Engineer: The target is a nuclear transport factor 2 family protein from Streptomycetaceae.

Target sequence: MPPPGSGPAADPLIQQALDQASTRDLPADEEQRLLDLGRTAWLGETAGYSQVRIQAATARRDNTPAVDPHAQHPLRAVVRLVWAGADPAGTFLDGRTATVTFAQNGDRSWTRIS

Starting binder: NRRREEEKEEEIRRLEEILARIAIRIIELMIELMRSGEEDRREIYFNIYILIRVYTVVYEELERELNQ

The two are predicted to dock like this:
């Protein structure tokens, strides 16, 4: 049985919509690492919430605009999440959004920057 | 058929509830966009775009359930 106030039948549809909102541009292994990091980082932000569930997530390069191919900046990535949770007053909502941003270190690890 | 119809009605109700909540989130973000500074608008606009796409995909599934 799905939890009360959630739409688990819709989670794959939400993921499909999120996937289609941008083009995959990361190697599959980096994408998965960032998804894991982004989920973990965001769940740490939800301490005051209950019934927390990540409904969908994507990881992409930071595409703030890729018009300058000569830029020599550290790689950045954005994890976007759609999530559900009851706020501290007990009001359950789904369709909440979150964004977690990372920069890649010289050793290829990722550090959250926002 | 009665049980099957009841299960379909439950599914429709769940999809309608999700659509309603997503619509509320979109409205809240639109209000936030109107009150935001220029530096924040790009991110808010993109979140609205994401939720509109989510709404559309869920709505299409609801239409399929209603049409059999």
């Amino acid at each position: 049985m799905p939890p009360p106030g959630s739409g688990p039948a819709a989670d794959p549809l939400i993921q499909q919509a999120l996937d289609q909102a941008s083009t995959r541009d990361l190697p599959a292994d980096e994408e998965q690492r960032l998804l894991d990091l982004g989920r973990t980082a965001w769940l740490g932000e939800t301490a005051g919430y209950s019934q927390v569930r990540i409904q969908a997530a994507t990881a992409r390069r930071d595409n703030t605009p890729a018009v300058d191919p000569h830029a020599q900046h550290p790689l950045r990535a954005v994890v976007r999440l759609v999530w559900a949770g009851a706020d501290p007053a007990g009001t359950f909502l789904d369709g909440r959004t979150a964004t977690v941003t990372f920069a890649q270190n010289g050793d290829r690890s990722w550090t959250r920057i926002s | 058929n009665r049980r099957r119809e009841e299960e379909k009605e439950e599914e429709i109700r769940r999809l309608e509830e999700i659509l309603a909540r997503i619509a509320i989130r979109i409205i809240e973000l639109m209000i936030e966009l109107m009150r935001s500074g220029e530096e924040d608008r790009r991110e808010i606009y993109f979140n609205i775009y994401i939720l509109i796409r989510v709404y559309t995909v869920v709505y299409e599934e609801l239409e399929r359930e209603l049409n059999q």

Analyst: Every structure and outcome here is computed, not measured.

Engineer: Is E43R/Y49K predicted to make the binder less effective at binding the target?

Analyst: Yes, far less effective. In the binder's second helix, E43 forms a salt bridge with target R80 and a hydrogen bond to target T99, while Y49 rests against target A21. The variant has no reliable pose. Putting a positive charge opposite R80 is a plausible cause, but the two substitutions cannot be separated. The starting binder remains the working design.

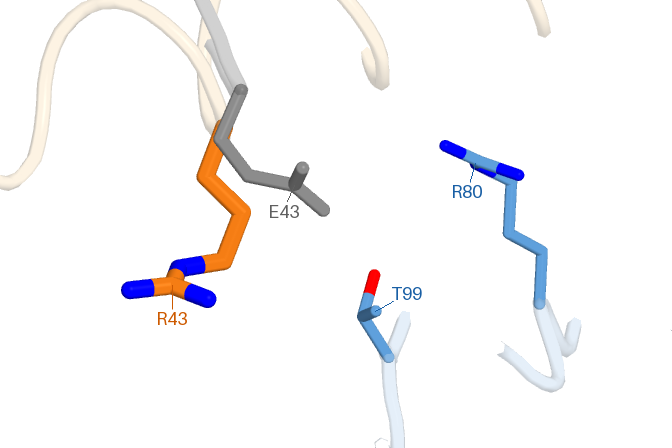
E43R beside target R80 and T99, with the old side chain gray, the new one orange and target residues blue. Only one of the repeated predictions is pictured each time, with dashes for its possible hydrogen bonds; only those that persist from model to model count as bonds in the text.

Engineer: What would you expect E43Q/V54M to do to binding strength, if anything?

Analyst: Probably weaken it, and the model cannot place this binder with confidence. Glutamine lacks the charge that pairs with target R80. Methionine is longer than V54, which fits against I14 and A17 on the target's helix. Either could be responsible, and neither is kept.

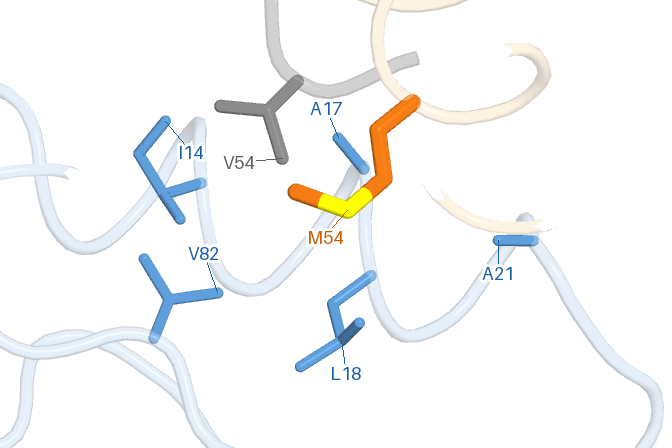
V54M with target I14, A17, L18, A21 and V82.

Engineer: In predicted binding, is R14E an improvement or a regression over the working design?

Analyst: A large improvement. R14, in the binder's first helix, has no lasting contact with the target. Glutamate lies against G5 and A9 in the target's N-terminal loop, and binder E17 gains a hydrogen bond to the G5 backbone. The shorter, acidic side chain may let that loop settle against the helix. R14E joins the working design.

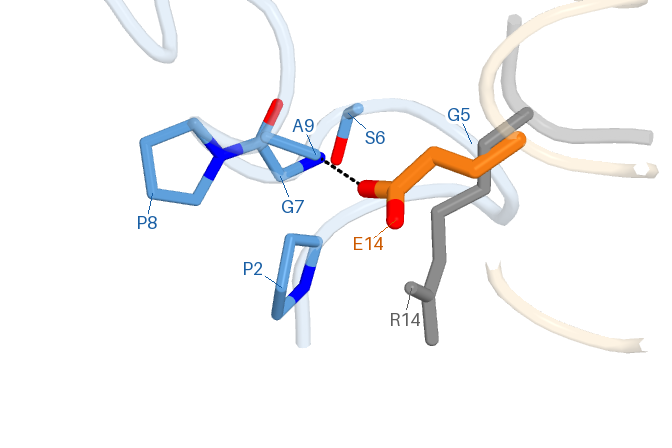
R14E with target P2 and the stretch from G5 to A9.

Engineer: Does E17V/F46R make the binder less effective in the model?

Analyst: No, about equally effective. Binder V17 touches target P4 instead of G5, and binder E14 and R21 also lose contacts with G5. In the second helix, R46 lies against target R80 as phenylalanine did, but brings like charges together. The substitutions could be harmless or could offset each other. Neither is kept.

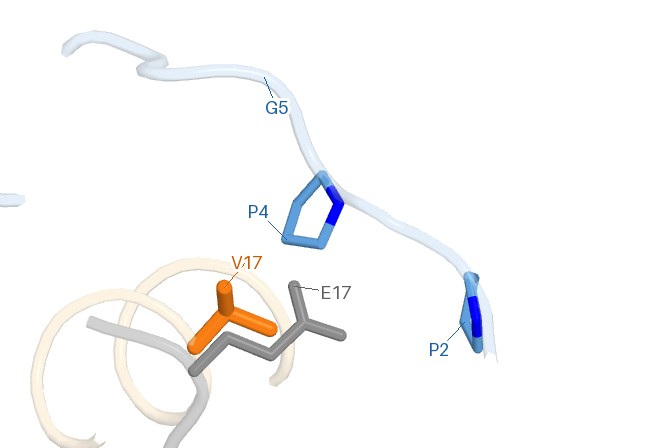
E17V near target P2, P4 and G5.

Engineer: What would you expect from E17R alone?

Analyst: Probably no real change in binding. Arginine gives up the hydrogen bond to target G5 and only grazes that residue, which suggests the bond is dispensable. The working design keeps E17.

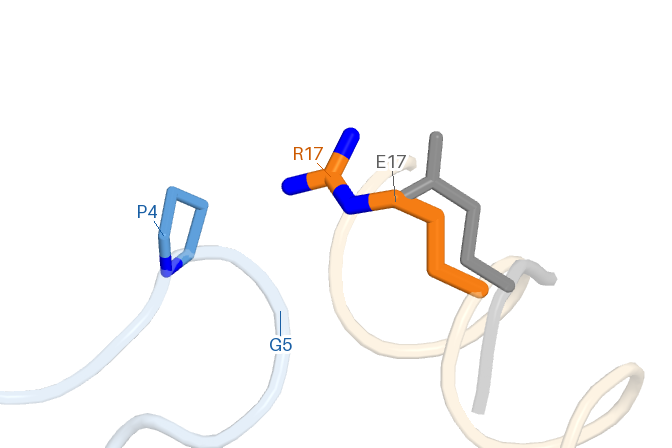
E17R near target P4 and G5.

Engineer: Is R21K a predicted gain or a loss?

Analyst: A loss. From the first helix, R21 forms a salt bridge with target D94, touches L93 and hydrogen-bonds to the G5 backbone, linking two target loops. Lysine keeps only the D94 interactions, and binder E14 slips off G5. Charge alone seems insufficient: arginine's broad tip can serve several partners at once.

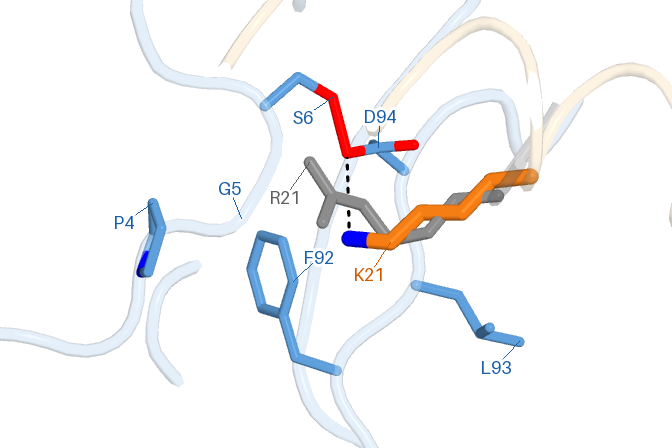
R21K with target P4 to S6 and F92 to D94.

Engineer: Would R21Y reduce predicted binding?

Analyst: Yes. The ring lies against target F92, L93 and D94, but the salt bridge goes, as do the hydrogen bonds from binder positions 21 and 17 to target G5. Like lysine, tyrosine fails to link the loops, which may explain both setbacks. R21 stays.

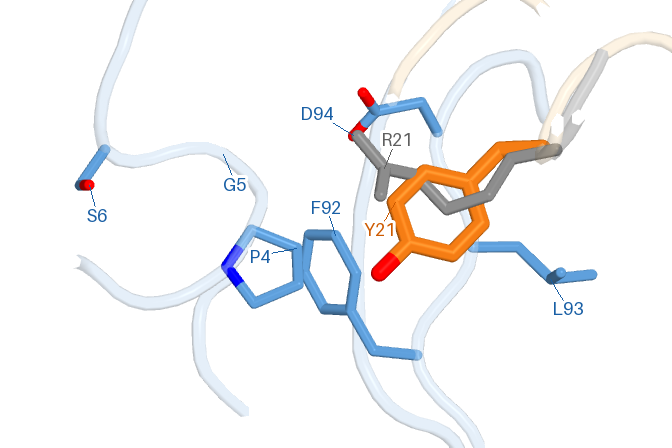
R21Y with target P4 to S6 and F92 to D94.

Engineer: What effect would you expect from E28L?

Analyst: Probably weaker binding. E28, further along the first helix, only brushes target L93, and leucine finds no steady partner. Binder E14 and E17 lose contacts with target G5, but the local contacts do not explain why. E28 stays.

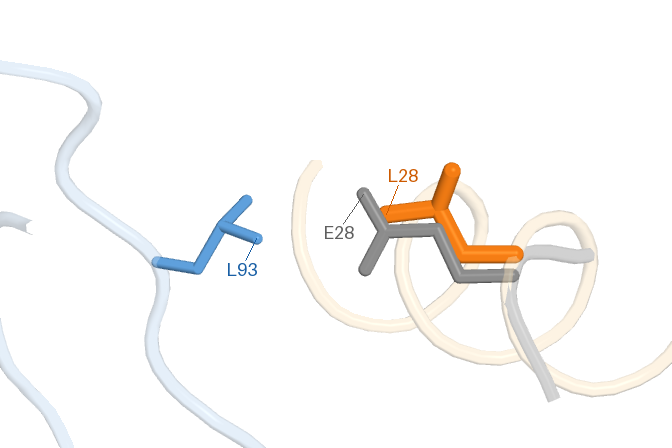
E28L near target L93.

Engineer: Does the model make E43D an improvement or a regression?

Analyst: A regression. Aspartate keeps the charge but is one carbon shorter, and it holds neither R80 nor T99 on the target's sheet. Binder E14 also loses contact with target A9. Position 43 apparently needs reach as well as charge, so glutamate stays.

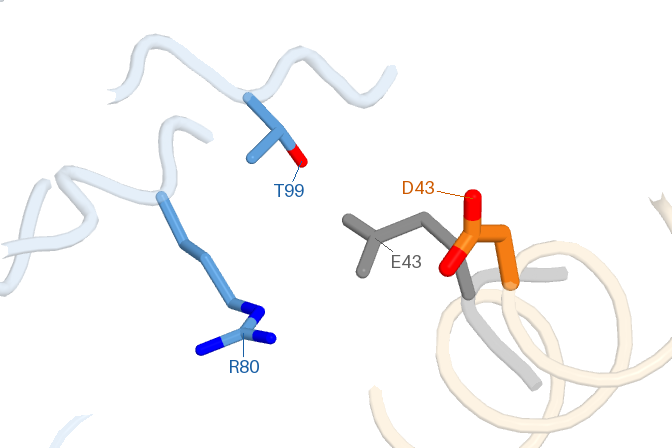
E43D with target R80 and T99.

Engineer: Is F46I predicted to make the binder less effective?

Analyst: No, more effective. Both side chains lie against target R80, while binder R21 loses its contact with target L93 and binder L51 its contact with target G95. A smaller, branched hydrophobe may fit better beside R80, though the contacts do not explain the gain. F46I enters the working design.

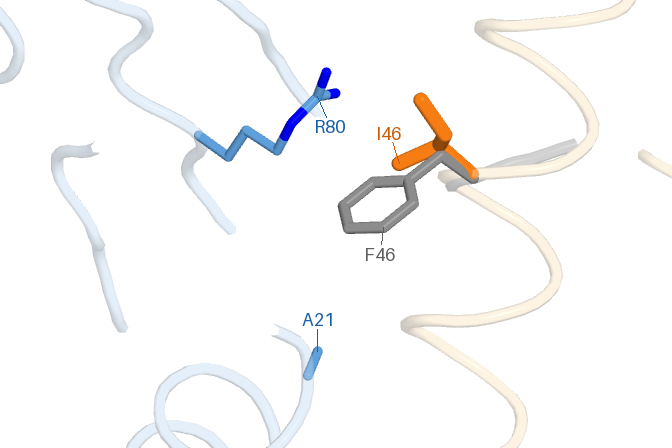
F46I with target A21 and R80.

Engineer: What would you expect E17Y to do?

Analyst: Probably little to binding. Tyrosine trades the hydrogen bond to target G5 for packing against P4 and G5, and binder L51 again touches target G95. Position 17 appears to accept very different side chains. The working design is unchanged.

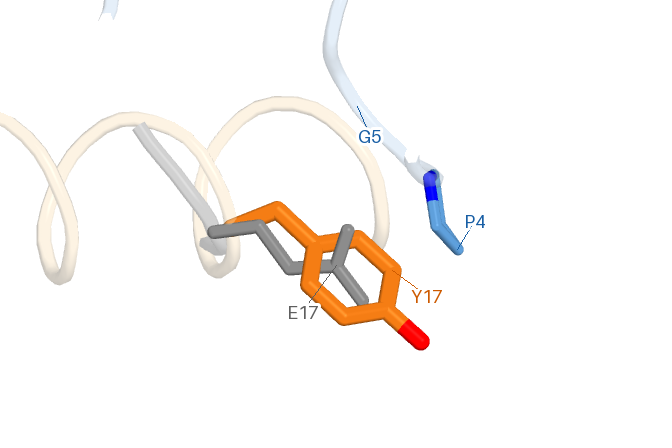
E17Y beside target P4 and G5.

Engineer: Is E43D/Y49Q predicted to be better or worse than the working design?

Analyst: Worse. Aspartate again loses the salt bridge to target R80, and glutamine gives up tyrosine's contact with target A21. Binder R53 picks up target A17 but drops its hydrogen bond to Q20. E43D was unfavorable alone, so this says little about Y49Q. Neither is kept.

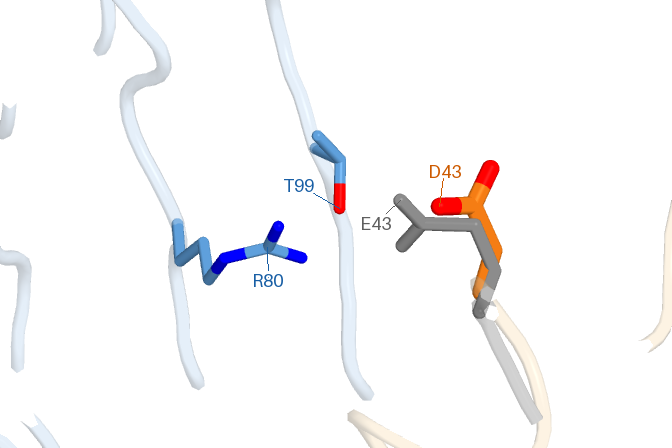
E43D with target R80 and T99.

Engineer: Does E17Q/R25Y weaken the modelled binding?

Analyst: No, it strengthens it greatly. In the first helix, R25 only skims target D94, G95 and R96, whereas tyrosine lies on G95 and R96 and hydrogen-bonds to T97. A flat ring suits a glycine surface, and its hydroxyl adds a polar anchor. Binder Q17 touches target G5 without the old hydrogen bond. On that same target loop, binder E10 gains a hydrogen bond to the G5 backbone, binder E11 meets A9 and binder R13 meets P4. The tolerance at position 17 points toward Y25, but neither substitution is isolated. Both enter the working design.

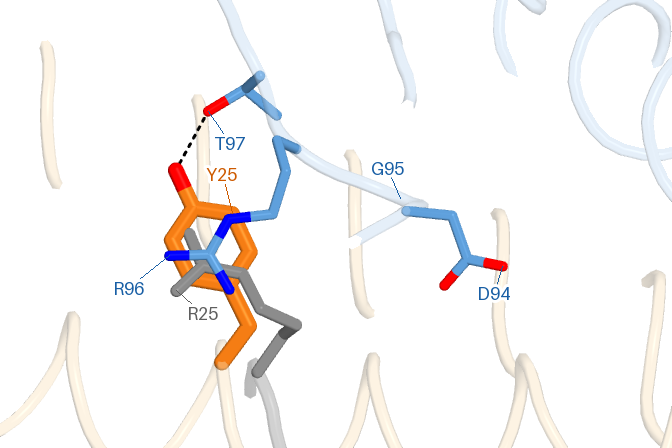
R25Y with target D94, G95, R96 and T97.

Engineer: What would you expect V54Y to do to binding strength?

Analyst: Probably weaken it severely, and no dependable pose emerges. Valine sits against I14 and A17 of the target's helix, where there is likely no room for a ring. That also fits the setback with the design containing V54M. V54 stays.

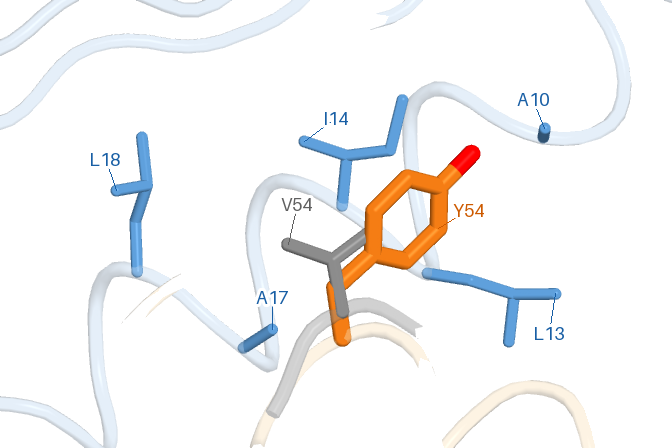
V54Y with target A10, L13, I14, A17 and L18.

Engineer: Is V58Y a predicted step forward or back?

Analyst: A long step back. V58, a turn further along the second helix, touches target L13. Tyrosine reaches target S6, A10, I14 and D94 and hydrogen-bonds to Q55 and D94. However, the binder shifts, and despite some new contacts elsewhere, its E10, E11 and R13 lose their hold on the target's N-terminal loop. The ring seems to win its contacts at the expense of the overall fit. V58 stays.

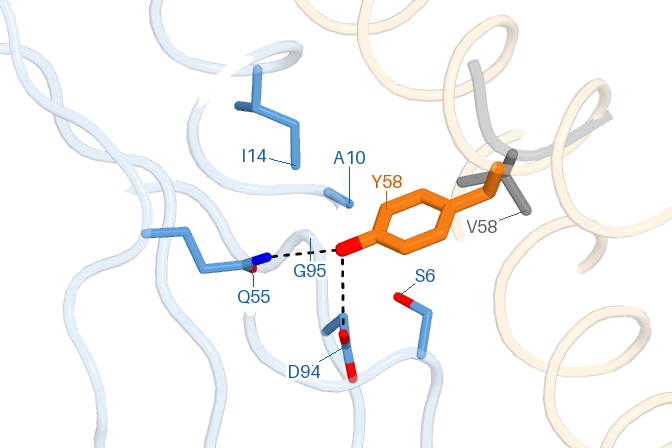
V58Y, with the old binder laid onto the new pose, near target S6, A10, I14, Q55, D94 and G95.

Engineer: Does L51F make the binder less effective in the prediction?

Analyst: Yes, far less. Leucine in the second helix rests on target T97, and phenylalanine adds V82. The binder again moves, gaining contacts such as its I50 with target A21, while its E11 and R13 lose contacts with the target's N-terminal loop. Extra bulk probably displaces the helices, so L51 stays.

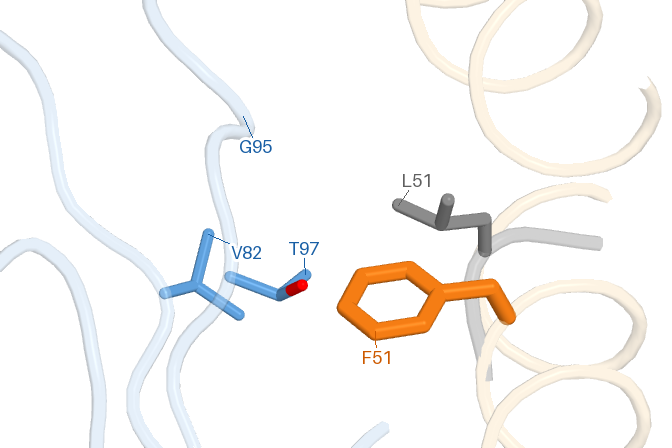
L51F with target V82, G95 and T97.

Engineer: What would you expect from E11V?

Analyst: Probably about the same binding. Near the start of the first helix, valine touches target A9 as glutamate does, so that contact seems not to need a charge. Binder E10 loses its hydrogen bond to target G5 without evident cost. E11 is retained.

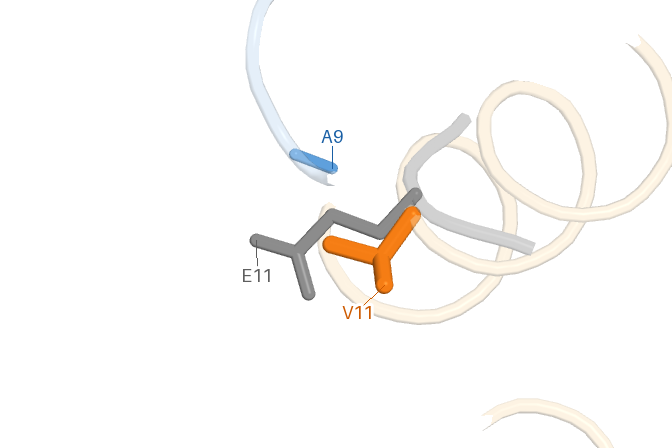
E11V beside target A9.

Engineer: Is Y25H/I46F a predicted improvement or a regression?

Analyst: A regression. Histidine keeps contact with target G95 and hydrogen-bonds to the D94 backbone, but loses R96 and T97. Phenylalanine still lies against target R80. Binder E43 loses its packing on target T99, though binder R42 no longer crowds R80 with a like charge. I46F undoes an earlier gain, so histidine's share is uncertain. Neither is kept.

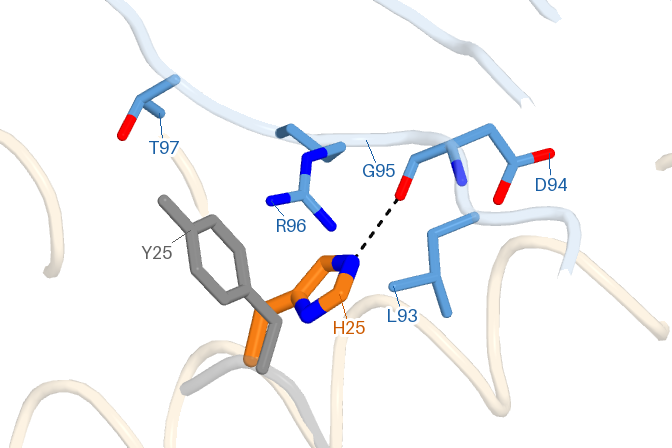
Y25H with target L93 through T97.

Engineer: Which design comes out best overall?

Analyst: The one carrying R14E/E17Q/R25Y/F46I, with a confidently modelled interface and far better predicted binding than the start.

Final binder: NRRREEEKEEEIRELEQILARIAIYIIELMIELMRSGEEDRREIYINIYILIRVYTVVYEELERELNQ

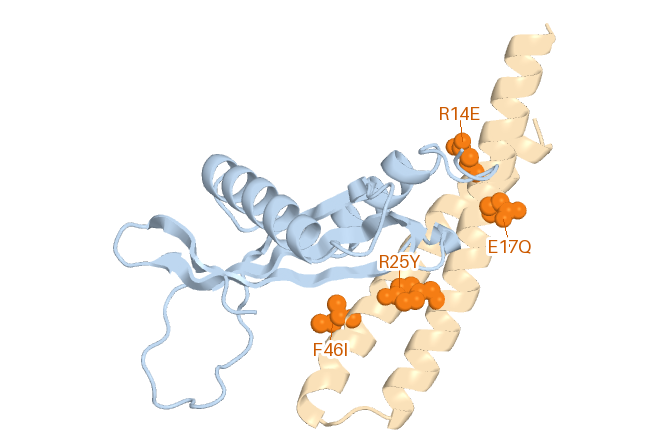
The final complex, with the target pale blue, the binder pale orange and side chains that differ from the start as orange spheres.

Engineer: What does this target want from a binder?

Analyst: On the binder's first helix, the predictions favor glutamate at 14 against the target's N-terminal loop, and arginine at 21 to link target G5 and D94. They favor tyrosine at 25, over target G95 to T97, though it arrived together with Q17. Position 28 prefers glutamate to leucine, and pairs with target R96 in the final model. Positions 11 and 17 appear tolerant.

On the second helix, they favor glutamate at 43, long enough to reach target R80 and T99, and isoleucine over phenylalanine at 46. Modest hydrophobic side chains suit the rest: leucine at 51 against target T97, and valines at 54 and 58 against the target's helix. The predictions argue against aromatic rings at those three positions, against shortening the acid at 43 or replacing R21, and against extra contacts that push the binder out of its pose.